# Mutating a minibinder against a DUF3168 domain-containing protein

The target was a DUF3168 domain-containing protein from the FCB group.

Target sequence: MTALEKFQAERSRISEALNLAGVAETLYNKDNIPKNLPCAILILDSETGKHGTSRQYVDTDIAWTVFLIVNAHNVTDPDSELYTLKEKFRSYYQKLMNRDLPSIEFYTSRVDGTRLVRIAKIDLLKSGTGAGS

Starting binder: MTELEKYKEALKSMTEEELQEHLEDNVNDFIGTSNLAEVYVEMIEASKDKKANKKSAENVMQQLKWMKGFAEEIEAVLAQ

Here is the predicted structure of the unmutated complex.
Amino acid sequence: MTALEKFQAERSRISEALNLAGVAETLYNKDNIPKNLPCAILILDSETGKHGTSRQYVDTDIAWTVFLIVNAHNVTDPDSELYTLKEKFRSYYQKLMNRDLPSIEFYTSRVDGTRLVRIAKIDLLKSGTGAGS
Amino acid sequence: MTELEKYKEALKSMTEEELQEHLEDNVNDFIGTSNLAEVYVEMIEASKDKKANKKSAENVMQQLKWMKGFAEEIEAVLAQ
């Protein structure tokens, strides 16, 4: 399996977990304007080799960032909707990646400067030290 | 030198602790990939996008074969 194939396989597993959680679309660029909510944005964040030489041939840690986005305009309880979506994603992420979600930040924002949304930012880190298990 | 031969040489340069961590990562990826294969099998059994899901299942099965082979190579070095 090449490094490119590993990247594609990991992204495919995370994307499938997002689809199973019930997002209407997954975007791979923050500048893309979501057409449908709820949506996800899945971003390549970084890649780390643990020892620089031997691990980079066969095993690298790819760090991803996921943004879960739900509509907040004229919604009574958007936090309940967002938390439900996050819990579904956590369940499928654990199933398809065999990893736990680390920390999650919740905040309010606007899509395209207009649509009010609630967002969960999730930094998907591979725990190589056991500190995040 | 083939990609497999490069992999085997990289394993020989690793410490026992590094090999154990690499094996654990490989096993975790194998488990997650096996669960994805199960998702595709369930979709096929439900008659959902059969052709596409069969192709996806075959690709995932090939990934599992590679991961199994890598685990065997790691264990062989650890046994030395």

All structures and binding effects described here were computed, and none was measured.

## Mutant 1: E18Q

Glu18, on binder helix 2, lay against the target's His51. With E18Q, predicted affinity held about steady, and the starting design remained the running best. Gln18 kept the contact, suggesting that it did not require a negative charge.

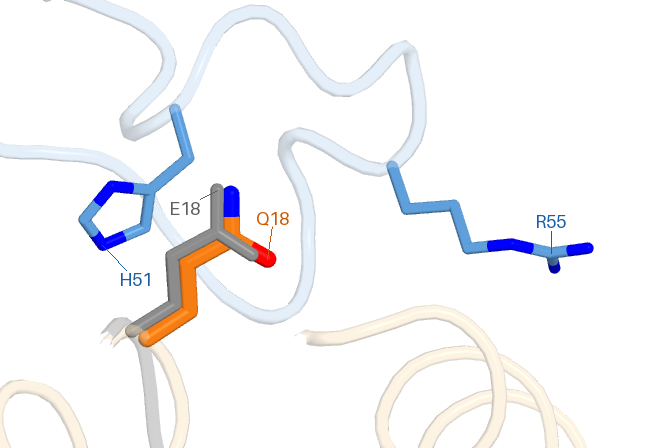
E18Q beside target His51 and Arg55, with the old side chain gray, the new one orange and target residues blue. Each close-up shows one of several predicted models, with close polar atoms joined by dashes; the discussion ignores those that don't recur across predictions.

## Mutant 2: D25Y

Asp25, on binder helix 2, formed salt bridges with target Lys50 and Lys126, close to the like-charged Asp61. When D25Y was made, the binder was predicted to bind worse, and the mutation was dropped. No reliable pose emerged, possibly because a neutral ring could not replace the charge pairing.

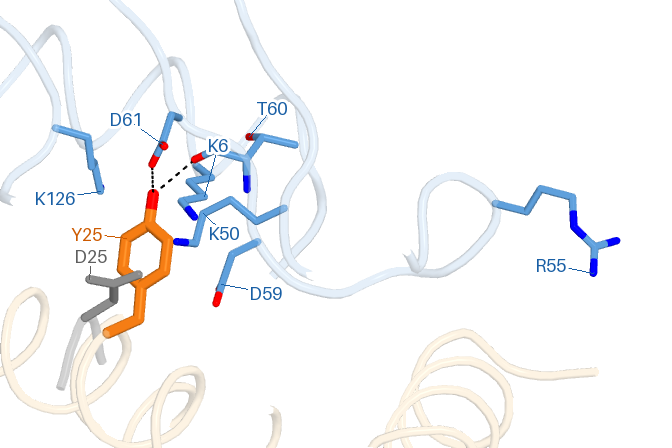
D25Y near target Lys50, Asp61 and Lys126.

## Mutant 3: G32S

Gly32, on binder helix 2, grazed target Arg13 and the stretch from Lys95 to Asn98. Following G32S, the modelled complex was far less stable, and the running best stood. The binder's placement became uncertain, leaving the cause unclear.

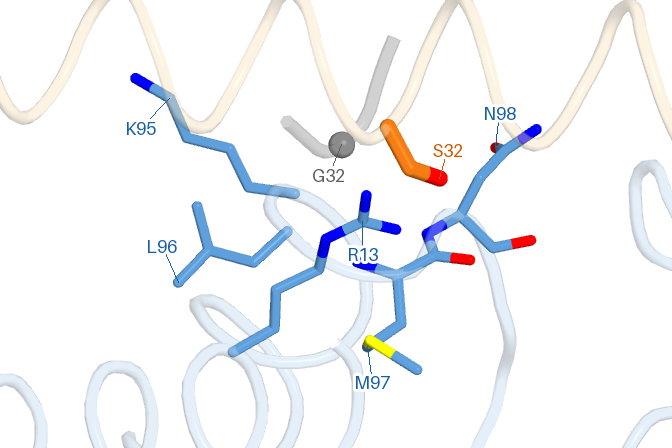
G32S among target Arg13 and Lys95 to Asn98.

## Mutant 4: L36P

Leu36, on binder helix 2, rested on target Arg13, Glu16 and Leu96. Introducing L36P sharply lowered predicted affinity, so leucine stayed. There was no dependable pose. Proline probably both removed packing and disturbed the helix, since it lacks a backbone hydrogen-bond donor.

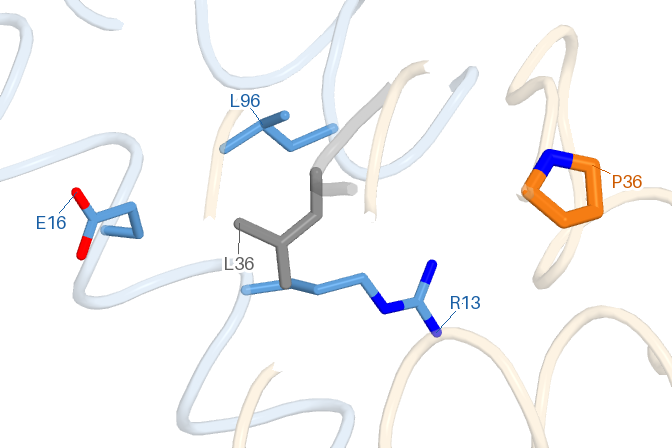
L36P, laid onto the earlier design's pose, beside target Arg13, Glu16 and Leu96.

## Mutant 5: G32S and V39L

This mutant paired G32S, at the glycine skimming target Arg13, with V39L, at a helix 2 valine touching target Leu20. Predicted affinity fell steeply, and neither mutation was kept. The pose was unresolved. Since G32S alone had done similar damage, the effect of Leu39 could not be read.

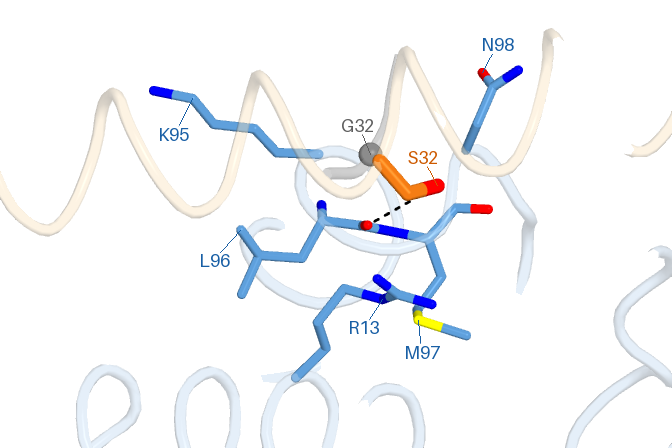
G32S, from the double mutant, near target Arg13 and Leu96.

## Mutant 6: N35Q

Asn35, on binder helix 2, leaned on target Lys95 and hydrogen-bonded to its backbone. With N35Q in place, the binder was expected to bind much worse, and asparagine was retained. No trustworthy pose was found. Glutamine's extra methylene may have carried the amide past its backbone partner.

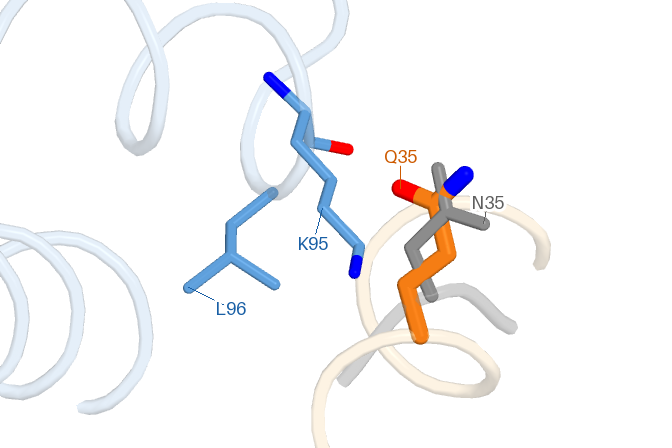
N35Q beside target Lys95 and Leu96.

## Mutant 7: M43K

Met43, on binder helix 2, only brushed target Glu16 and Leu20. Following M43K, the modelled complex was more stable, and this mutant became the running best. Lys43 formed a salt bridge with Glu16, so the gain likely came from turning a marginal contact into a definite one.

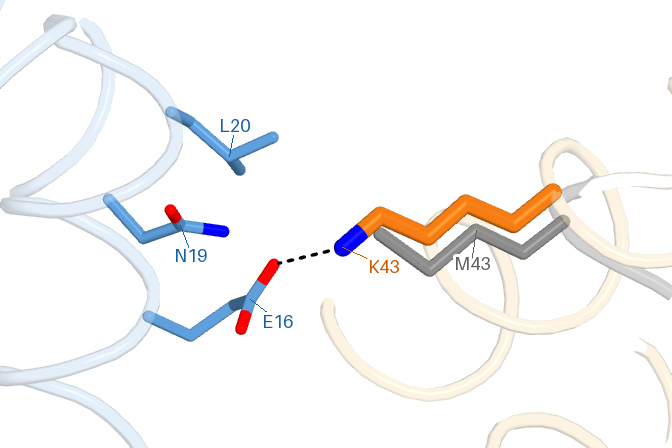
M43K near target Glu16, Asn19 and Leu20.

## Mutant 8: E18M and Q63E

In the running best, binder Glu18 touched and hydrogen-bonded to target His51, while Gln63 on helix 3 grazed target Ala9. Introducing E18M and Q63E lowered predicted affinity, and both were discarded. Met18 barely reached target His51 and Gly52, and Glu63 still skimmed Ala9. The weakened His51 contact was a plausible cause, though neither mutation was isolated.

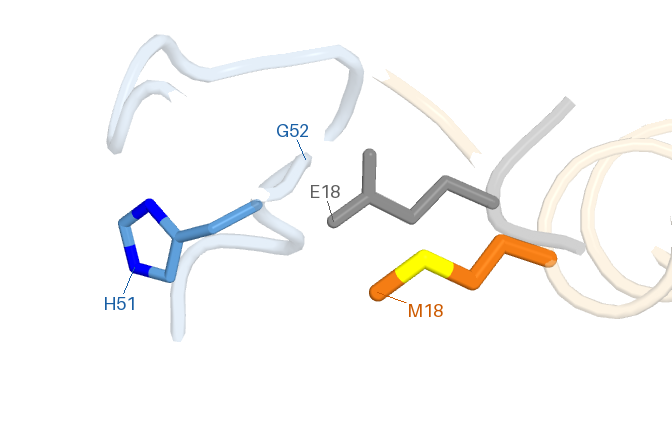
E18M beside target His51 and Gly52.

## Mutant 9: K43F

Binder Lys43 was paired with target Glu16. With K43F, computed affinity was roughly unchanged, and the running best kept its lysine. Phe43 settled against target Leu20, so hydrophobic packing apparently could stand in for the salt bridge. Elsewhere, binder Met14 met target His51, while binder Ala10 and Phe70 left target Val58 and Met1, respectively.

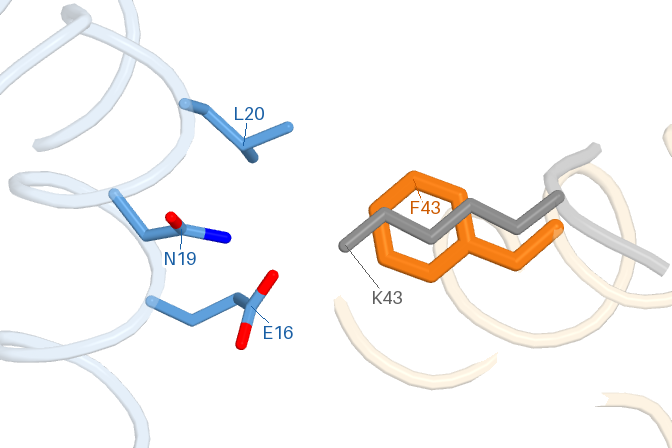
K43F near target Glu16, Asn19 and Leu20.

## Mutant 10: E21A and K43N

Glu21, on binder helix 2, had no lasting target contact, whereas Lys43 bridged to target Glu16. When E21A and K43N were made, predicted binding worsened, and the pair was set aside. Neither new residue engaged the target consistently. Asparagine was probably too short to reach Glu16 or Leu20, although E21A may have contributed.

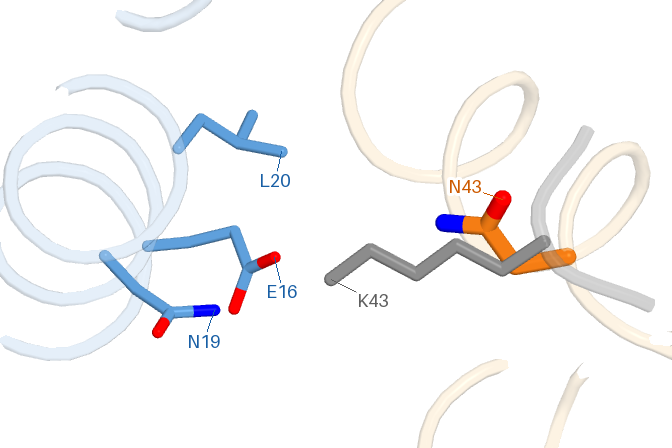
K43N near target Glu16, Asn19 and Leu20.

## Mutant 11: G32S

G32S was tried on the binder carrying Lys43, where Gly32 still lightly touched target Arg13 and Lys95 to Asn98. The modelled complex was much less stable, and the running best was unchanged. Again no clear pose formed, so Lys43 was evidently not enough to offset the mutation.

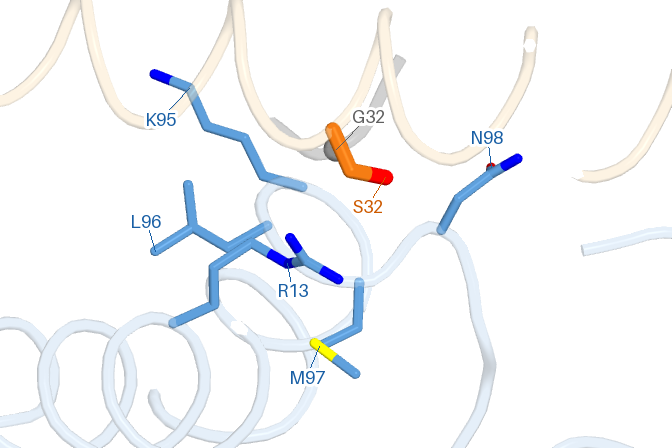
G32S near target Arg13, Leu96 and Met97.

## Mutant 12: A10V and E18R

Ala10, on binder helix 1, sat against target Val58, and binder Glu18 hydrogen-bonded to target His51. Introducing A10V and E18R reduced predicted affinity, and neither was carried forward. Val10 touched target Tyr57 instead, while Arg18 lay along target Lys50 and His51, bonding to the Lys50 backbone. Binder His22 lost target Val58. Leaving Val58, or placing a positive charge beside Lys50, may have been costly.

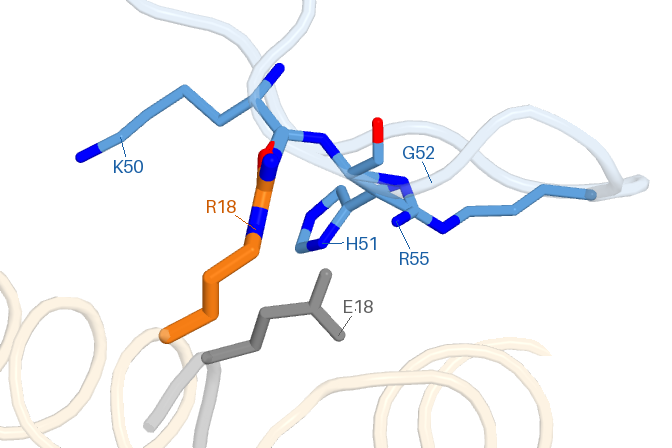
E18R beside target Lys50, His51, Gly52 and Arg55.

## Mutant 13: D29W

Asp29, on binder helix 2, formed salt bridges with target Arg13 and Arg99, near the like-charged Glu10. With D29W, predicted affinity dropped sharply, and aspartate stayed. Trp29 spread over target Ala9, Glu10, Arg13 and Met97, and the binder shifted. Binder Thr33 and Tyr40 gained hydrogen bonds, but helix 1 lost target Val58. The new contacts apparently could not repay the lost charge pairing and displaced pose.

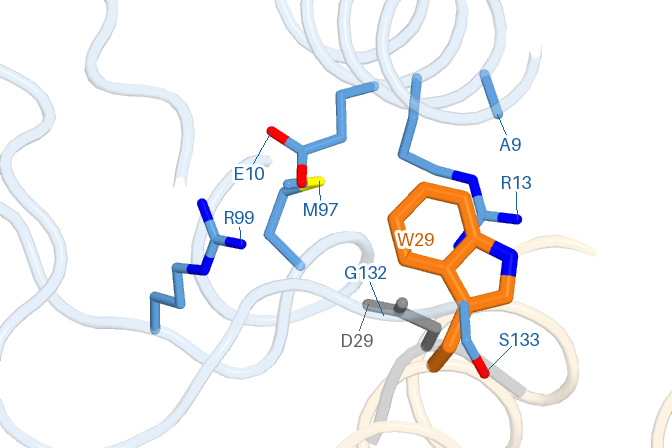
D29W among target Ala9, Glu10, Arg13, Met97 and Arg99.

## Mutant 14: G32S and S56D

G32S, at the glycine grazing target Arg13, was combined with S56D, at a helix 3 serine with no persistent target contact. The binder was predicted to bind far better, and this mutant became the running best.

Ser32 packed against target Arg13, and binder Thr33 hydrogen-bonded to the same arginine. Binder Glu3 and Leu36 gained target Thr2 and Ser12, respectively, while binder Asp29 lost target Arg99 and binder Trp66 lost target Glu5. Asp56 stayed clear of the target, so the contacts did not explain why adding it reversed the result of G32S alone. An indirect effect was possible, but S56D was never tested by itself.

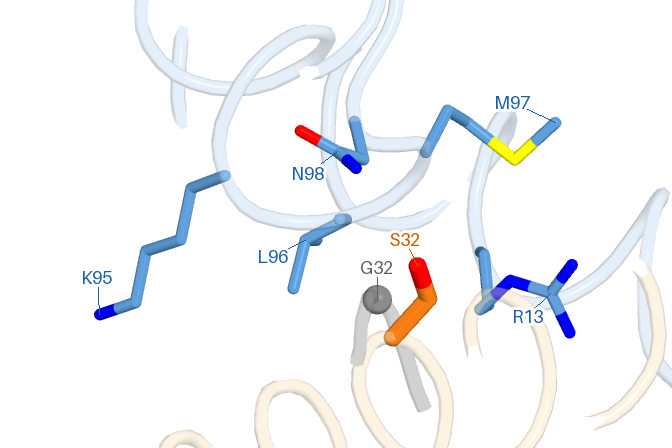
G32S, from the mutant with S56D, beside target Arg13 and Lys95 to Asn98.

## Mutant 15: E3L and F70L

Glu3, on binder helix 1, touched target Thr2, and Phe70, on helix 3, touched target Met1. Following E3L and F70L, the modelled complex was less stable, and both were dropped. The leucines kept those partners, but binder Glu73 lost its salt bridge to target Lys6, and binder Ala10 and Tyr40 lost packing. Either mutation could have loosened the surrounding interface.

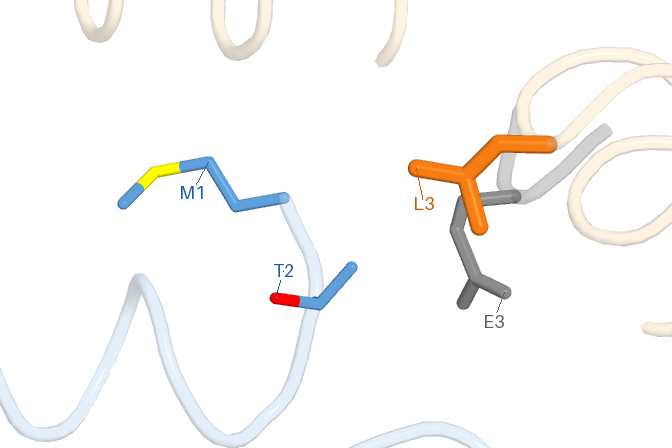
E3L beside target Met1 and Thr2.

## Mutant 16: N28S

Asn28, on binder helix 2, hydrogen-bonded to target Asn98. Introducing N28S left predicted affinity about level, and the running best stood. Ser28 made no regular contact, but binder Ser32 bonded to the backbone of target Leu96 and binder Phe70 reached target Ala9, perhaps compensating.

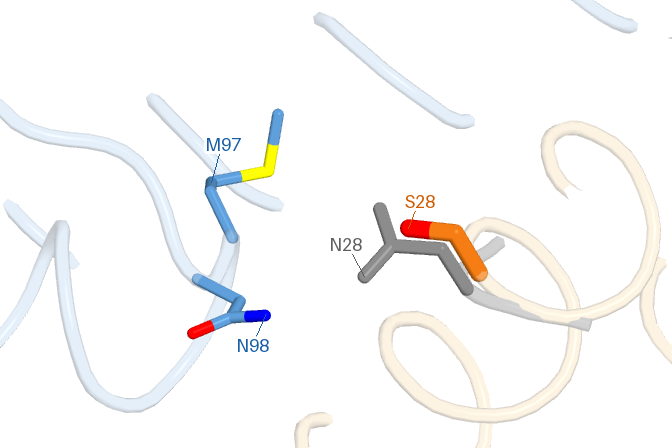
N28S near target Met97 and Asn98.

## Mutant 17: F70Y

Binder Phe70 rested on target Met1. With F70Y, predicted affinity rose, giving a new running best. Tyr70 preserved the packing, while binder Met14 met target Gly52 and binder His22 bonded to the backbone of target His51. The added hydroxyl had no evident partner, so the benefit may have come from a subtle reseating of the binder.

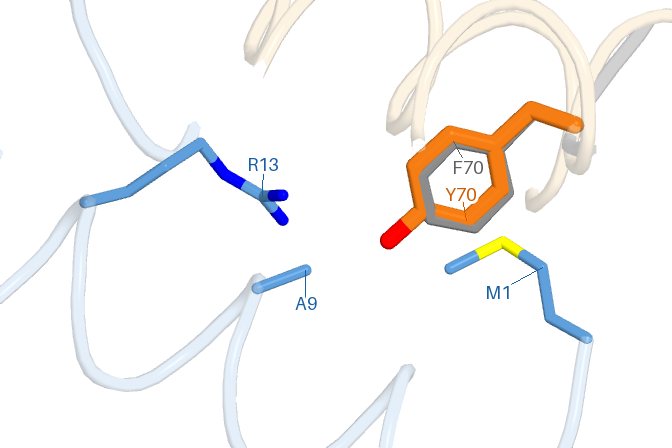
F70Y near target Met1, Ala9 and Arg13.

## Mutant 18: D25Q

Binder Asp25 still bridged target Lys50 and Lys126, near Asp61. When D25Q was made, the binder was expected to bind worse, and aspartate was retained. Gln25 offered only a hydrogen bond to Lys50. Binder His22 traded its Lys50 packing and backbone bond for other His51 contacts, and binder Met14 left target Gly52. As with tyrosine, losing the salt bridges seemed to outweigh any relief of repulsion from Asp61.

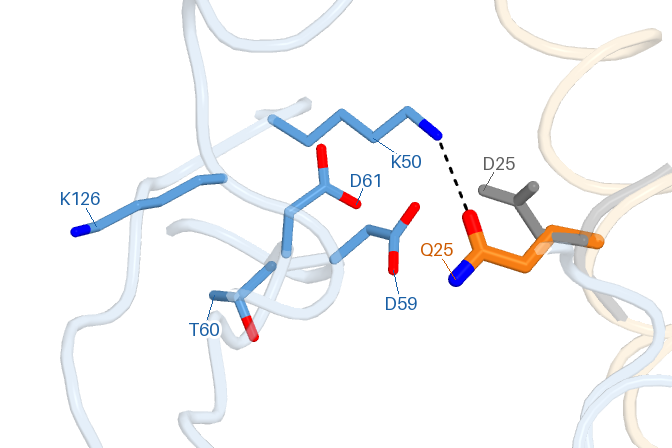
D25Q near target Lys50, Asp61 and Lys126.

## The final design

Mutant 17 was the best overall, carrying G32S, M43K, S56D and F70Y. Its interface was modelled with confidence, and it was predicted to bind far better than the starting design.

Final binder: MTELEKYKEALKSMTEEELQEHLEDNVNDFISTSNLAEVYVEKIEASKDKKANKKDAENVMQQLKWMKGYAEEIEAVLAQ

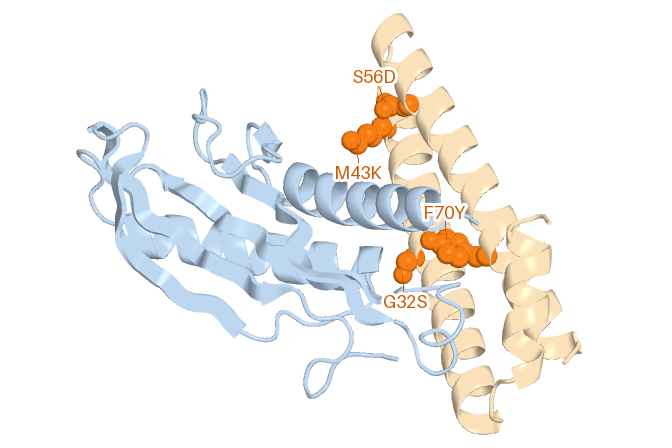
The whole final complex, with the target pale blue, the binder pale orange and side chains that differ from the start as orange spheres.

## What this target wants from a binder

The predictions favored an interface carried by binder helix 2. They called for acidic residues at 25, facing target Lys50 and Lys126, and at 29, facing Arg13. They also favored a short amide at 35 for the target's Lys95 backbone, and leucine at 36 against target Arg13, Glu16 and Leu96. Binder position 43 did well with either lysine for target Glu16 or phenylalanine for target Leu20. On helix 3, tyrosine at 70 was preferred against target Met1.

Binder positions 18 and 28 tolerated glutamine and serine, respectively. Serine at 32 was favored only together with Asp56, and was strongly disfavored without it. The predictions argued against neutralizing Asp25, putting a bulky ring at 29, lengthening Asn35 or placing proline at 36.